Student: The target is hypoxanthine-guanine phosphoribosyltransferase from Pseudomonadota, with this sequence: MLNEIEQVQKNAQLLHSEAEVEAAIDVMAEKINASLASLNPIILCVMNGGIVTAGKLMTKLNFPLTLDAINVSRYGNETRGSTINWLQKPGSDLKNRAILIIDDILDEGLTLEAIYQYCQEQGANQVYSAVLIDKQINKPKPVQADFIGFSVADHYLYGYGMDYKGYLRNAAGIYACA

The starting design is a 68-residue minibinder: MSEESRQRIRAGELAEELMRRVQEQVGDAPPEIRAEAYKELIRLARDATLTPEEAVERLEAFIARLLQ

Predicted starting complex, target first:
């Protein structure tokens, strides 16, 4: 495994440097401050990919907020017909609350769609989402994110929370695998 | 809406516009050049002494110097 990780890093292309990503997070924070400052939102960090983005955003949000987490995975293994497995639901009462979902990437959007539906079913007033990366794919997505750091081409990505087989979430930049 | 709230909205809208211009103009530049443009974008978006038009003008001038 460690040899495979080393090869992945050796062959990867840097798409966005740490400095560039940190600035994009600052821009995202300015937009979130503009939109959510009066709403007293609950931040829902999507585990584990959203940890880095949520942590870096929160200290730049200049309004009252609370933090919770949500953890989902796809049950089974196939793309079509997969079931969402709820590993951890938030402990917060979402009824009549504004919600900001934070994740690292919007890929196909199935996870984010399920989280939107969950929040709506729990009676949330407004549900927003922030993702560091919106991946350009060749099919329509069931949801869009409200706050986006970068749009990138359809690569296998790692860094800033996005992983390769559980590794490289801690890479200080956005990388594309070869 | 308070004056503080209106100022936050203007800053957010300006940051979005400046980010769009940086991505369009330096997206193909080396990473260090892109990073400098993003840093200036944030500085300009937060400068309450500038109108949006002045901030855009200064960003454009800054990018032009970076790309020389």
């Amino acid at each position: 495994m460690l040899n495979e990780i080393e090869q992945v890093q050796k062959n990867a292309q840097l798409l966005h440097s740490e400095a560039e990503v940190e600035a994009a997070i600052d821009v995202m924070a300015e937009k979130i401050n503009a939109s959510l400052a009066s709403l007293n939102p609950i931040i829902l960090c999507v585990m584990n990919g959203g940890i880095v983005t949520a942590g870096k955003l929160m200290t730049k949000l200049n309004f009252p907020l609370t933090l919770d987490a949500i953890n989902v995975s796809r049950y089974g293994n196939e793309t079509r017909g997969s079931t969402i497995n709820w590993l951890q639901k938030p402990g917060s009462d979402l009824k009549n609350r504004a919600i900001l979902i934070i994740d690292d990437i919007l890929d196909e959007g199935l996870t984010l769609e399920a989280i939107y539906q969950y929040c709506q079913e729990q009676g949330a007033n407004q549900v927003y989402s922030a993702v560091l990366i919106d991946k350009q794919i060749n099919k329509p997505k069931p949801v869009q994110a409200d706050f986006i750091g970068f749009s990138v081409a359809d690569h296998y990505l790692y860094g800033y929370g996005m992983d390769y087989k559980g590794y490289l979430r801690n890479a200080a930049g956005i990388y594309a695998c070869a | 809406m308070s004056e503080e709230s209106r100022q936050r909205i203007r800053a957010g809208e300006l940051a979005e516009e400046l980010m769009r211009r940086v991505q369009e103009q330096v997206g193909d530049a080396p990473p260090e050049i892109r990073a400098e443009a993003y840093k200036e974008l944030i500085r300009l978006a937060r400068d309450a002494t500038l109108t949006p038009e002045e901030a855009v003008e200064r960003l454009e001038a800054f990018i032009a110097r970076l790309l020389q």

Where do they meet?

Tutor: Two binder helices lie against a target helix that offers nonpolar A19, A23 and V27 among charged E20, D26, E30 and K31. The target's L14 to S17 and I148 to F150 border the site. Every structure and outcome here comes from computation rather than measurement.

Student: The binder's R8 rests on target A37, while its R34 forms a salt bridge with target E20 and a hydrogen bond to the L15 backbone. Categorise R8Q/R34K: affinity-enhancing, affinity-reducing or affinity-neutral?

Tutor: Affinity-reducing, by prediction. The design finds no reliable pose. Lysine keeps the charge but may lack arginine's reach and bonding geometry, though either mutation could be responsible.

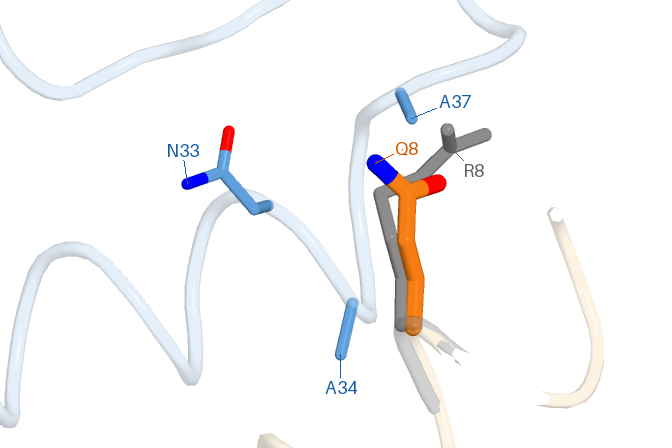
R8Q is shown near target N33, A34 and A37, with the old side chain gray, the new one orange and target residues blue. Throughout, dashed lines are the polar contacts of just the one model drawn; the text follows the consensus of the predictions, so the two can differ.

Student: The binder's Y38, on helix 2, lies against target E20, A23 and F150. What's the effect of Y38R on binding?

Tutor: Negative, in the model, with the binder's placement now uncertain. A flexible, charged side chain is probably a poor substitute for a broad ring on this partly nonpolar patch.

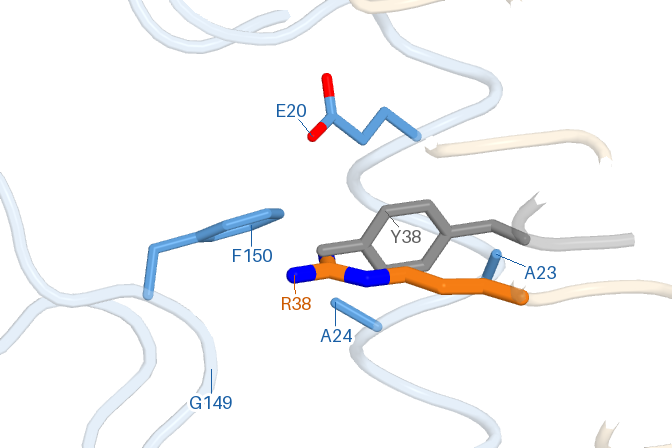
Y38R is shown with target E20, A23, A24, G149 and F150.

Student: On binder helix 2, A35 sits against target A19, which the binder's K39 only grazes. Is A35L/K39H worth it?

Tutor: Probably not; binding is predicted to fall. No dependable pose emerges. Leucine may crowd a spot that suits alanine, but its effect can't be separated from the histidine's.

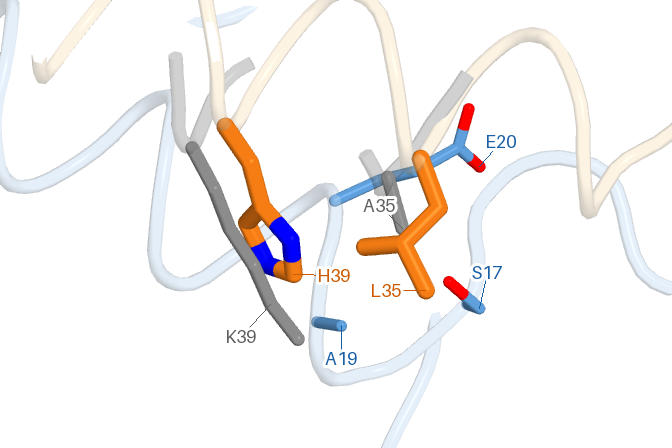
A35L/K39H is shown with target S17, A19 and E20.

Student: Further along that helix, L41 touches target V27 and R46 makes a salt bridge with target E30. Give a verdict on L41V/R46M: tighter, looser or the same?

Tutor: Looser, as modelled, and the new contacts can't be placed. Valine has less reach and methionine has no charge to pair with E30, so either or both may matter.

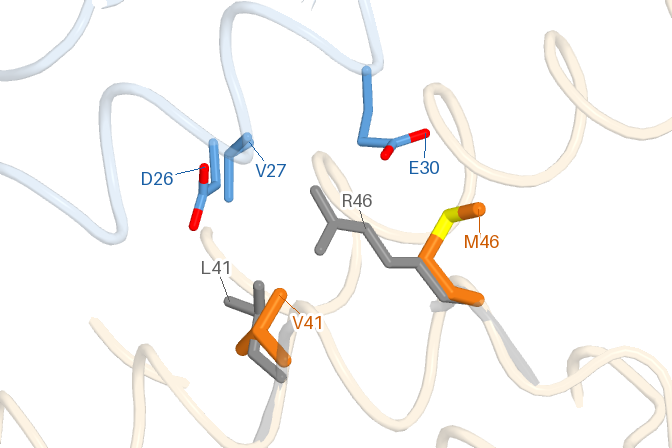
L41V/R46M is laid onto the earlier design's pose beside target D26, V27 and E30.

Student: E4, early in binder helix 1, has no lasting contact with the target. True or false: E4S would cost some binding.

Tutor: False; predicted binding stays about the same. Serine makes no steady contact either, which likely explains it. The starting design remains the running best.

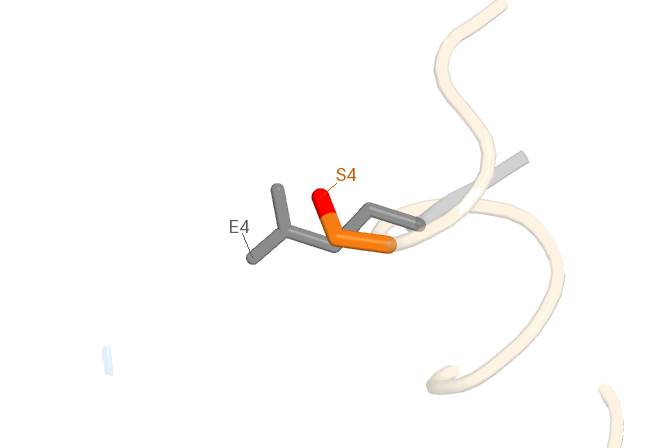
E4S is shown with no target residue close enough to draw.

Student: Back to the binder's R46 and its salt bridge with target E30. How would you categorise R46H?

Tutor: As predicted to reduce affinity. There is no trustworthy pose. Histidine is shorter and mostly uncharged, so this single mutation suggests that a long, positive side chain matters here.

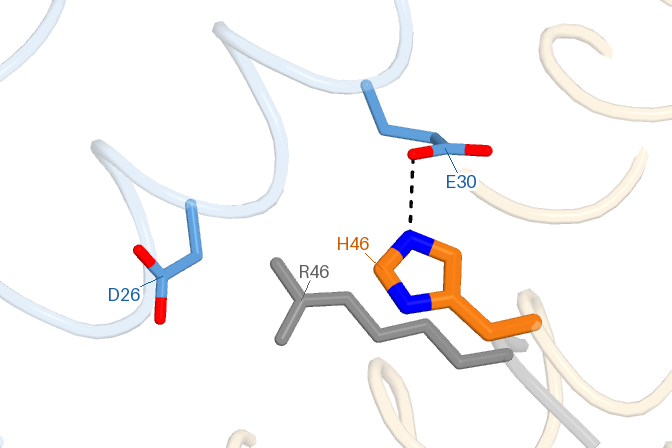
R46H is shown with target D26 and E30.

Student: The binder's R34, on helix 2, holds both target E20 and the L15 backbone. What does R34M do to binding?

Tutor: Negative is the prediction. The binder has no clear placement, plausibly because methionine can supply neither the salt bridge nor the hydrogen bond.

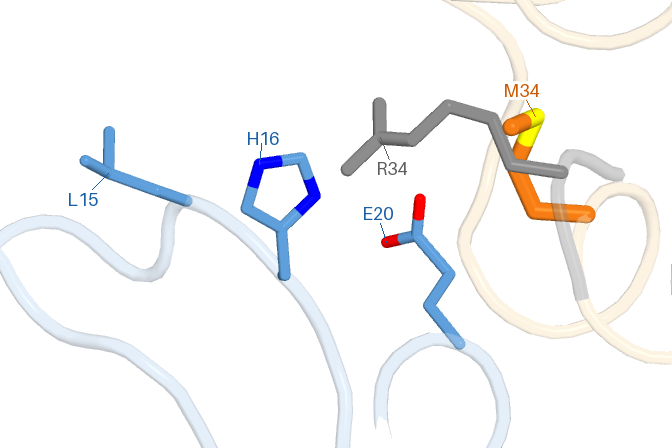
R34M is shown with target L15, H16 and E20.

Student: I42, on binder helix 2, leans on target D26 and V27. I'm thinking about I42V. Worth it?

Tutor: Not for binding; little change is expected. Valine touches target A23 and D26, while the binder's A35 loses contact with target A19. The smaller nonpolar group seems tolerated, but it isn't carried forward.

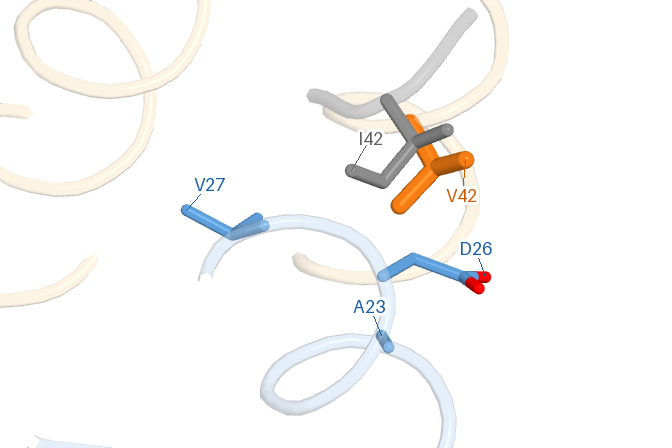
I42V is shown with target A23, D26 and V27.

Student: M19, on binder helix 1, rests on target V27. Your verdict on M19Q?

Tutor: Much tighter, by prediction, so this becomes the running best. Glutamine still touches V27 and adds hydrogen bonds to target K31 and the G149 backbone. The binder's I42 also gains contact with target E30. The likely advantage is that glutamine's carbon stem preserves the packing while its amide engages nearby polar groups.

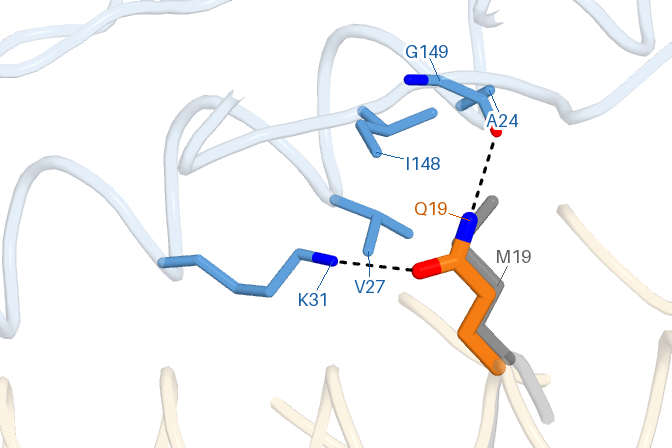
M19Q is shown with target A24, V27, K31, I148 and G149.

Student: In that design, A15 on helix 1 skims target V27 and E30, and the binder's Y38 covers target E20, A23, A24, V27 and F150. True or false: A15N/Y38N would cost binding.

Tutor: True, and the predicted loss is large. No convincing pose remains. Asparagine probably can't cover the surface that the ring does, in keeping with Y38R, though A15N may contribute too.

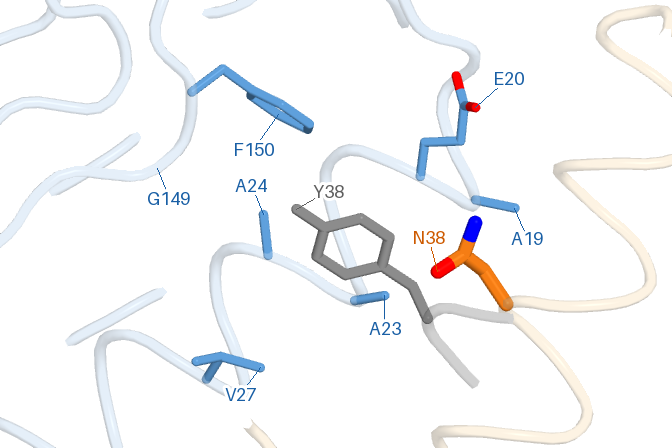
Y38N is shown with target A19, E20, A23, A24, V27, G149 and F150.

Student: I9, on binder helix 1, just brushes target A34. Which category does I9Y fall into?

Tutor: Strongly affinity-reducing, in the model. Tyrosine also just brushes A34, and the binder's I42 loses its contact with target E30. These small changes don't explain so large a drop.

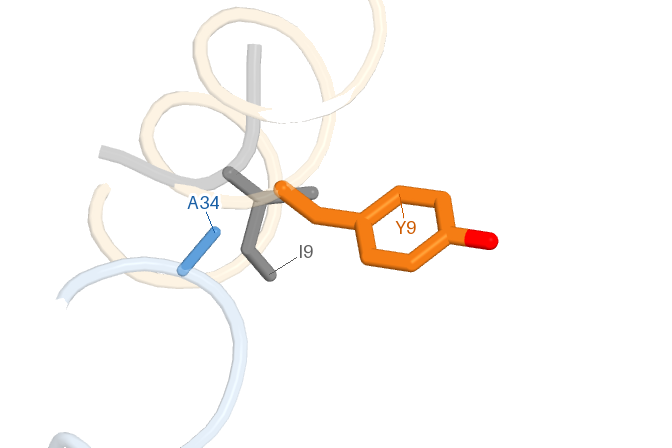
I9Y is shown with target A34.

Student: The binder's R34 still pairs with target E20 and bonds to the L15 backbone. What's the effect of R34N?

Tutor: Negative, by a wide computed margin, and the pose is unresolved. Asparagine is polar but short and neutral. Together with the methionine and lysine designs, this suggests the position needs arginine's combination of length, charge and hydrogen-bond donors.

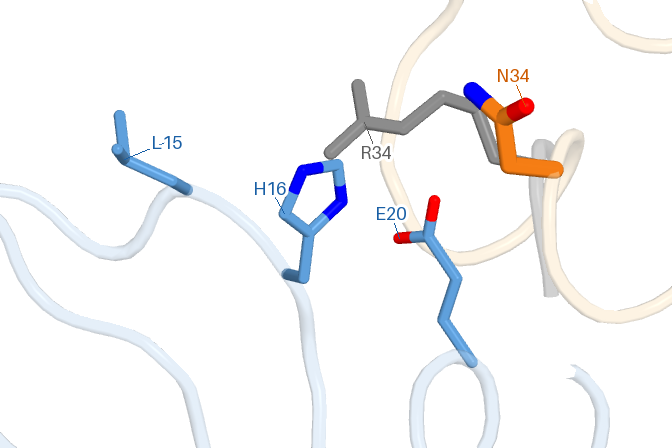
R34N is shown with target L15, H16 and E20.

Student: On helix 1 of the running best, R8 lies against target N33 and A37. Is R8E worth it?

Tutor: Probably not; binding is predicted to fall sharply. Glutamate only grazes target N33, A34 and N62, and the binder's Y38 loses contact with target E20 and F150. Shorter reach or reversed charge may unsettle the fit, though R8 has no salt bridge to the target to lose.

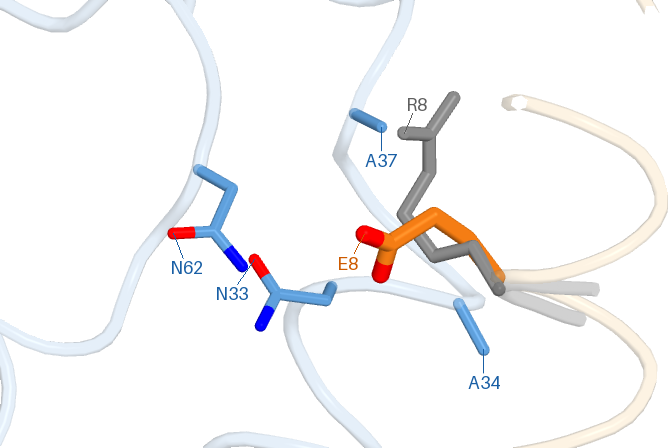
R8E is shown with target N33, A34, A37 and N62.

Student: P31, at the start of binder helix 2, makes only glancing contact with target S17. Is P31T tighter, looser or the same?

Tutor: Tighter, as predicted binding goes, and it joins M19Q in the running best. Threonine nestles against target S17 and hydrogen-bonds to its backbone, its side chain and target E20. Proline has no hydrogen-bond donor, so these bonds plausibly outweigh the loss of a salt bridge between the binder's R46 and target D26.

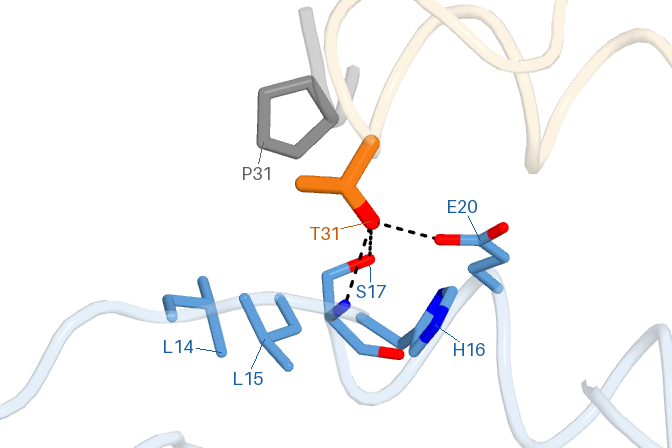
P31T is shown with target L14, L15, H16, S17 and E20.

Student: E16, on binder helix 1, touches target K31, while A29, in a binder loop, has no steady partner on the target. True or false: E16D/A29L would cost binding.

Tutor: False; a gain is predicted, and both mutations enter the running best. Aspartate keeps the K31 contact and adds a salt bridge, while L29 makes no lasting contact. The shorter acid may position its charge better, but neither mutation is tested alone.

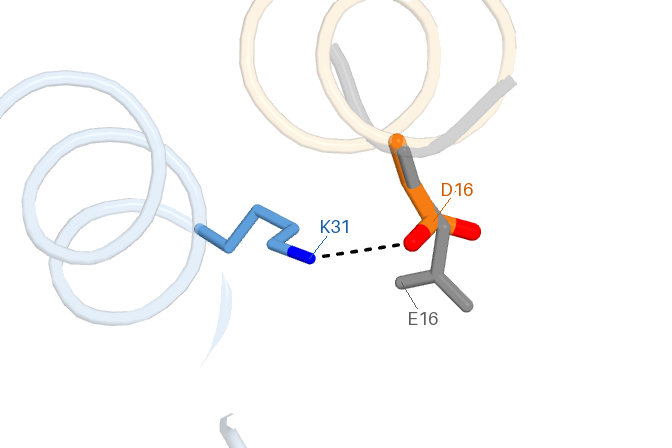
E16D is shown with target K31.

Student: On binder helix 1, V22 makes no consistent target contact and Q23 lightly touches target G149. Categorise V22I/Q23E.

Tutor: Affinity-reducing, with a large predicted drop. Neither new residue holds the target, and the pose shifts: the binder's Q19 comes off target V27, and its Y38 comes off target A24 and V27. Added bulk or negative charge may alter how the helices sit, but the cause isn't isolated.

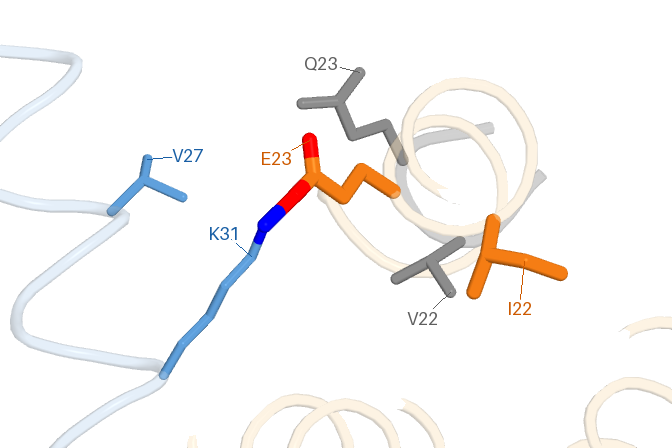
V22I/Q23E is shown near target V27 and K31, with the old binder laid onto the new pose.

Student: Neither S5 nor R20, both on binder helix 1, steadily touches the target. The effect of S5A/R20K?

Tutor: Neutral, by prediction. The replacements make no lasting contact either, which is probably why. The running best stands.

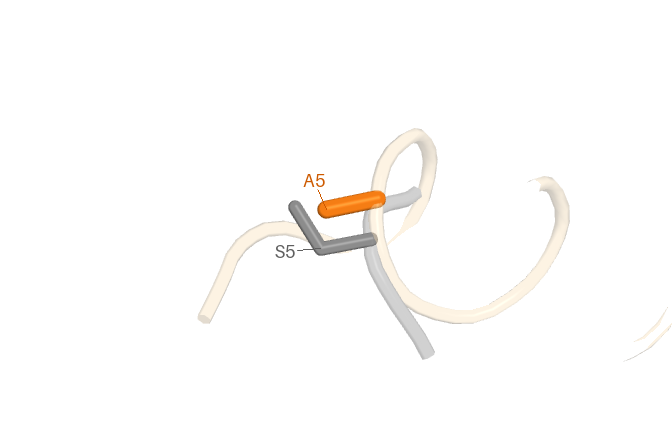
S5A is shown with no target residue near enough to draw.

Student: So which design is best overall?

Tutor: The one carrying E16D/M19Q/A29L/P31T. It is predicted to bind far better than the start, and its interface is modelled with confidence. Its sequence is: MSEESRQRIRAGELADELQRRVQEQVGDLPTEIRAEAYKELIRLARDATLTPEEAVERLEAFIARLLQ

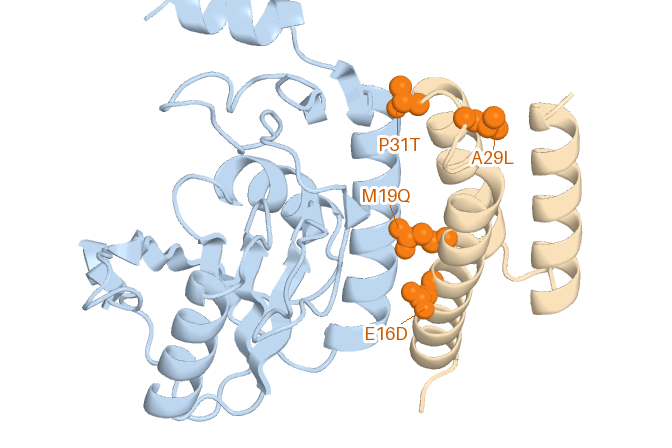
The whole final complex is shown with the target pale blue, the binder pale orange and the side chains that differ from the start as orange spheres.

Student: What does this target want from a binder?

Tutor: The predictions favor a nonpolar centre with well-placed polar groups around it. In the centre, the binder's aromatic Y38 covers target A23, A24 and V27, and its aliphatic L41 and I42 also meet V27, with valine tolerated at 42. The binder's small A35 fits against target A19 and E20.

Around that, they favor arginine at binder position 34 for target L15, H16 and E20, at 46 for target E30, and at 8 for target N33 and A37. Glutamine at 19 both touches target V27 and bonds to K31, while threonine at 31 bonds to target S17 and E20, with the binder's E32 also bonding to S17. Aspartate at 16 pairs with target K31, though its benefit appears only alongside A29L.

They argue against replacing those arginines or the Y38 ring, and against I9Y and V22I/Q23E. Those last designs show that a position with little target contact isn't necessarily free to change.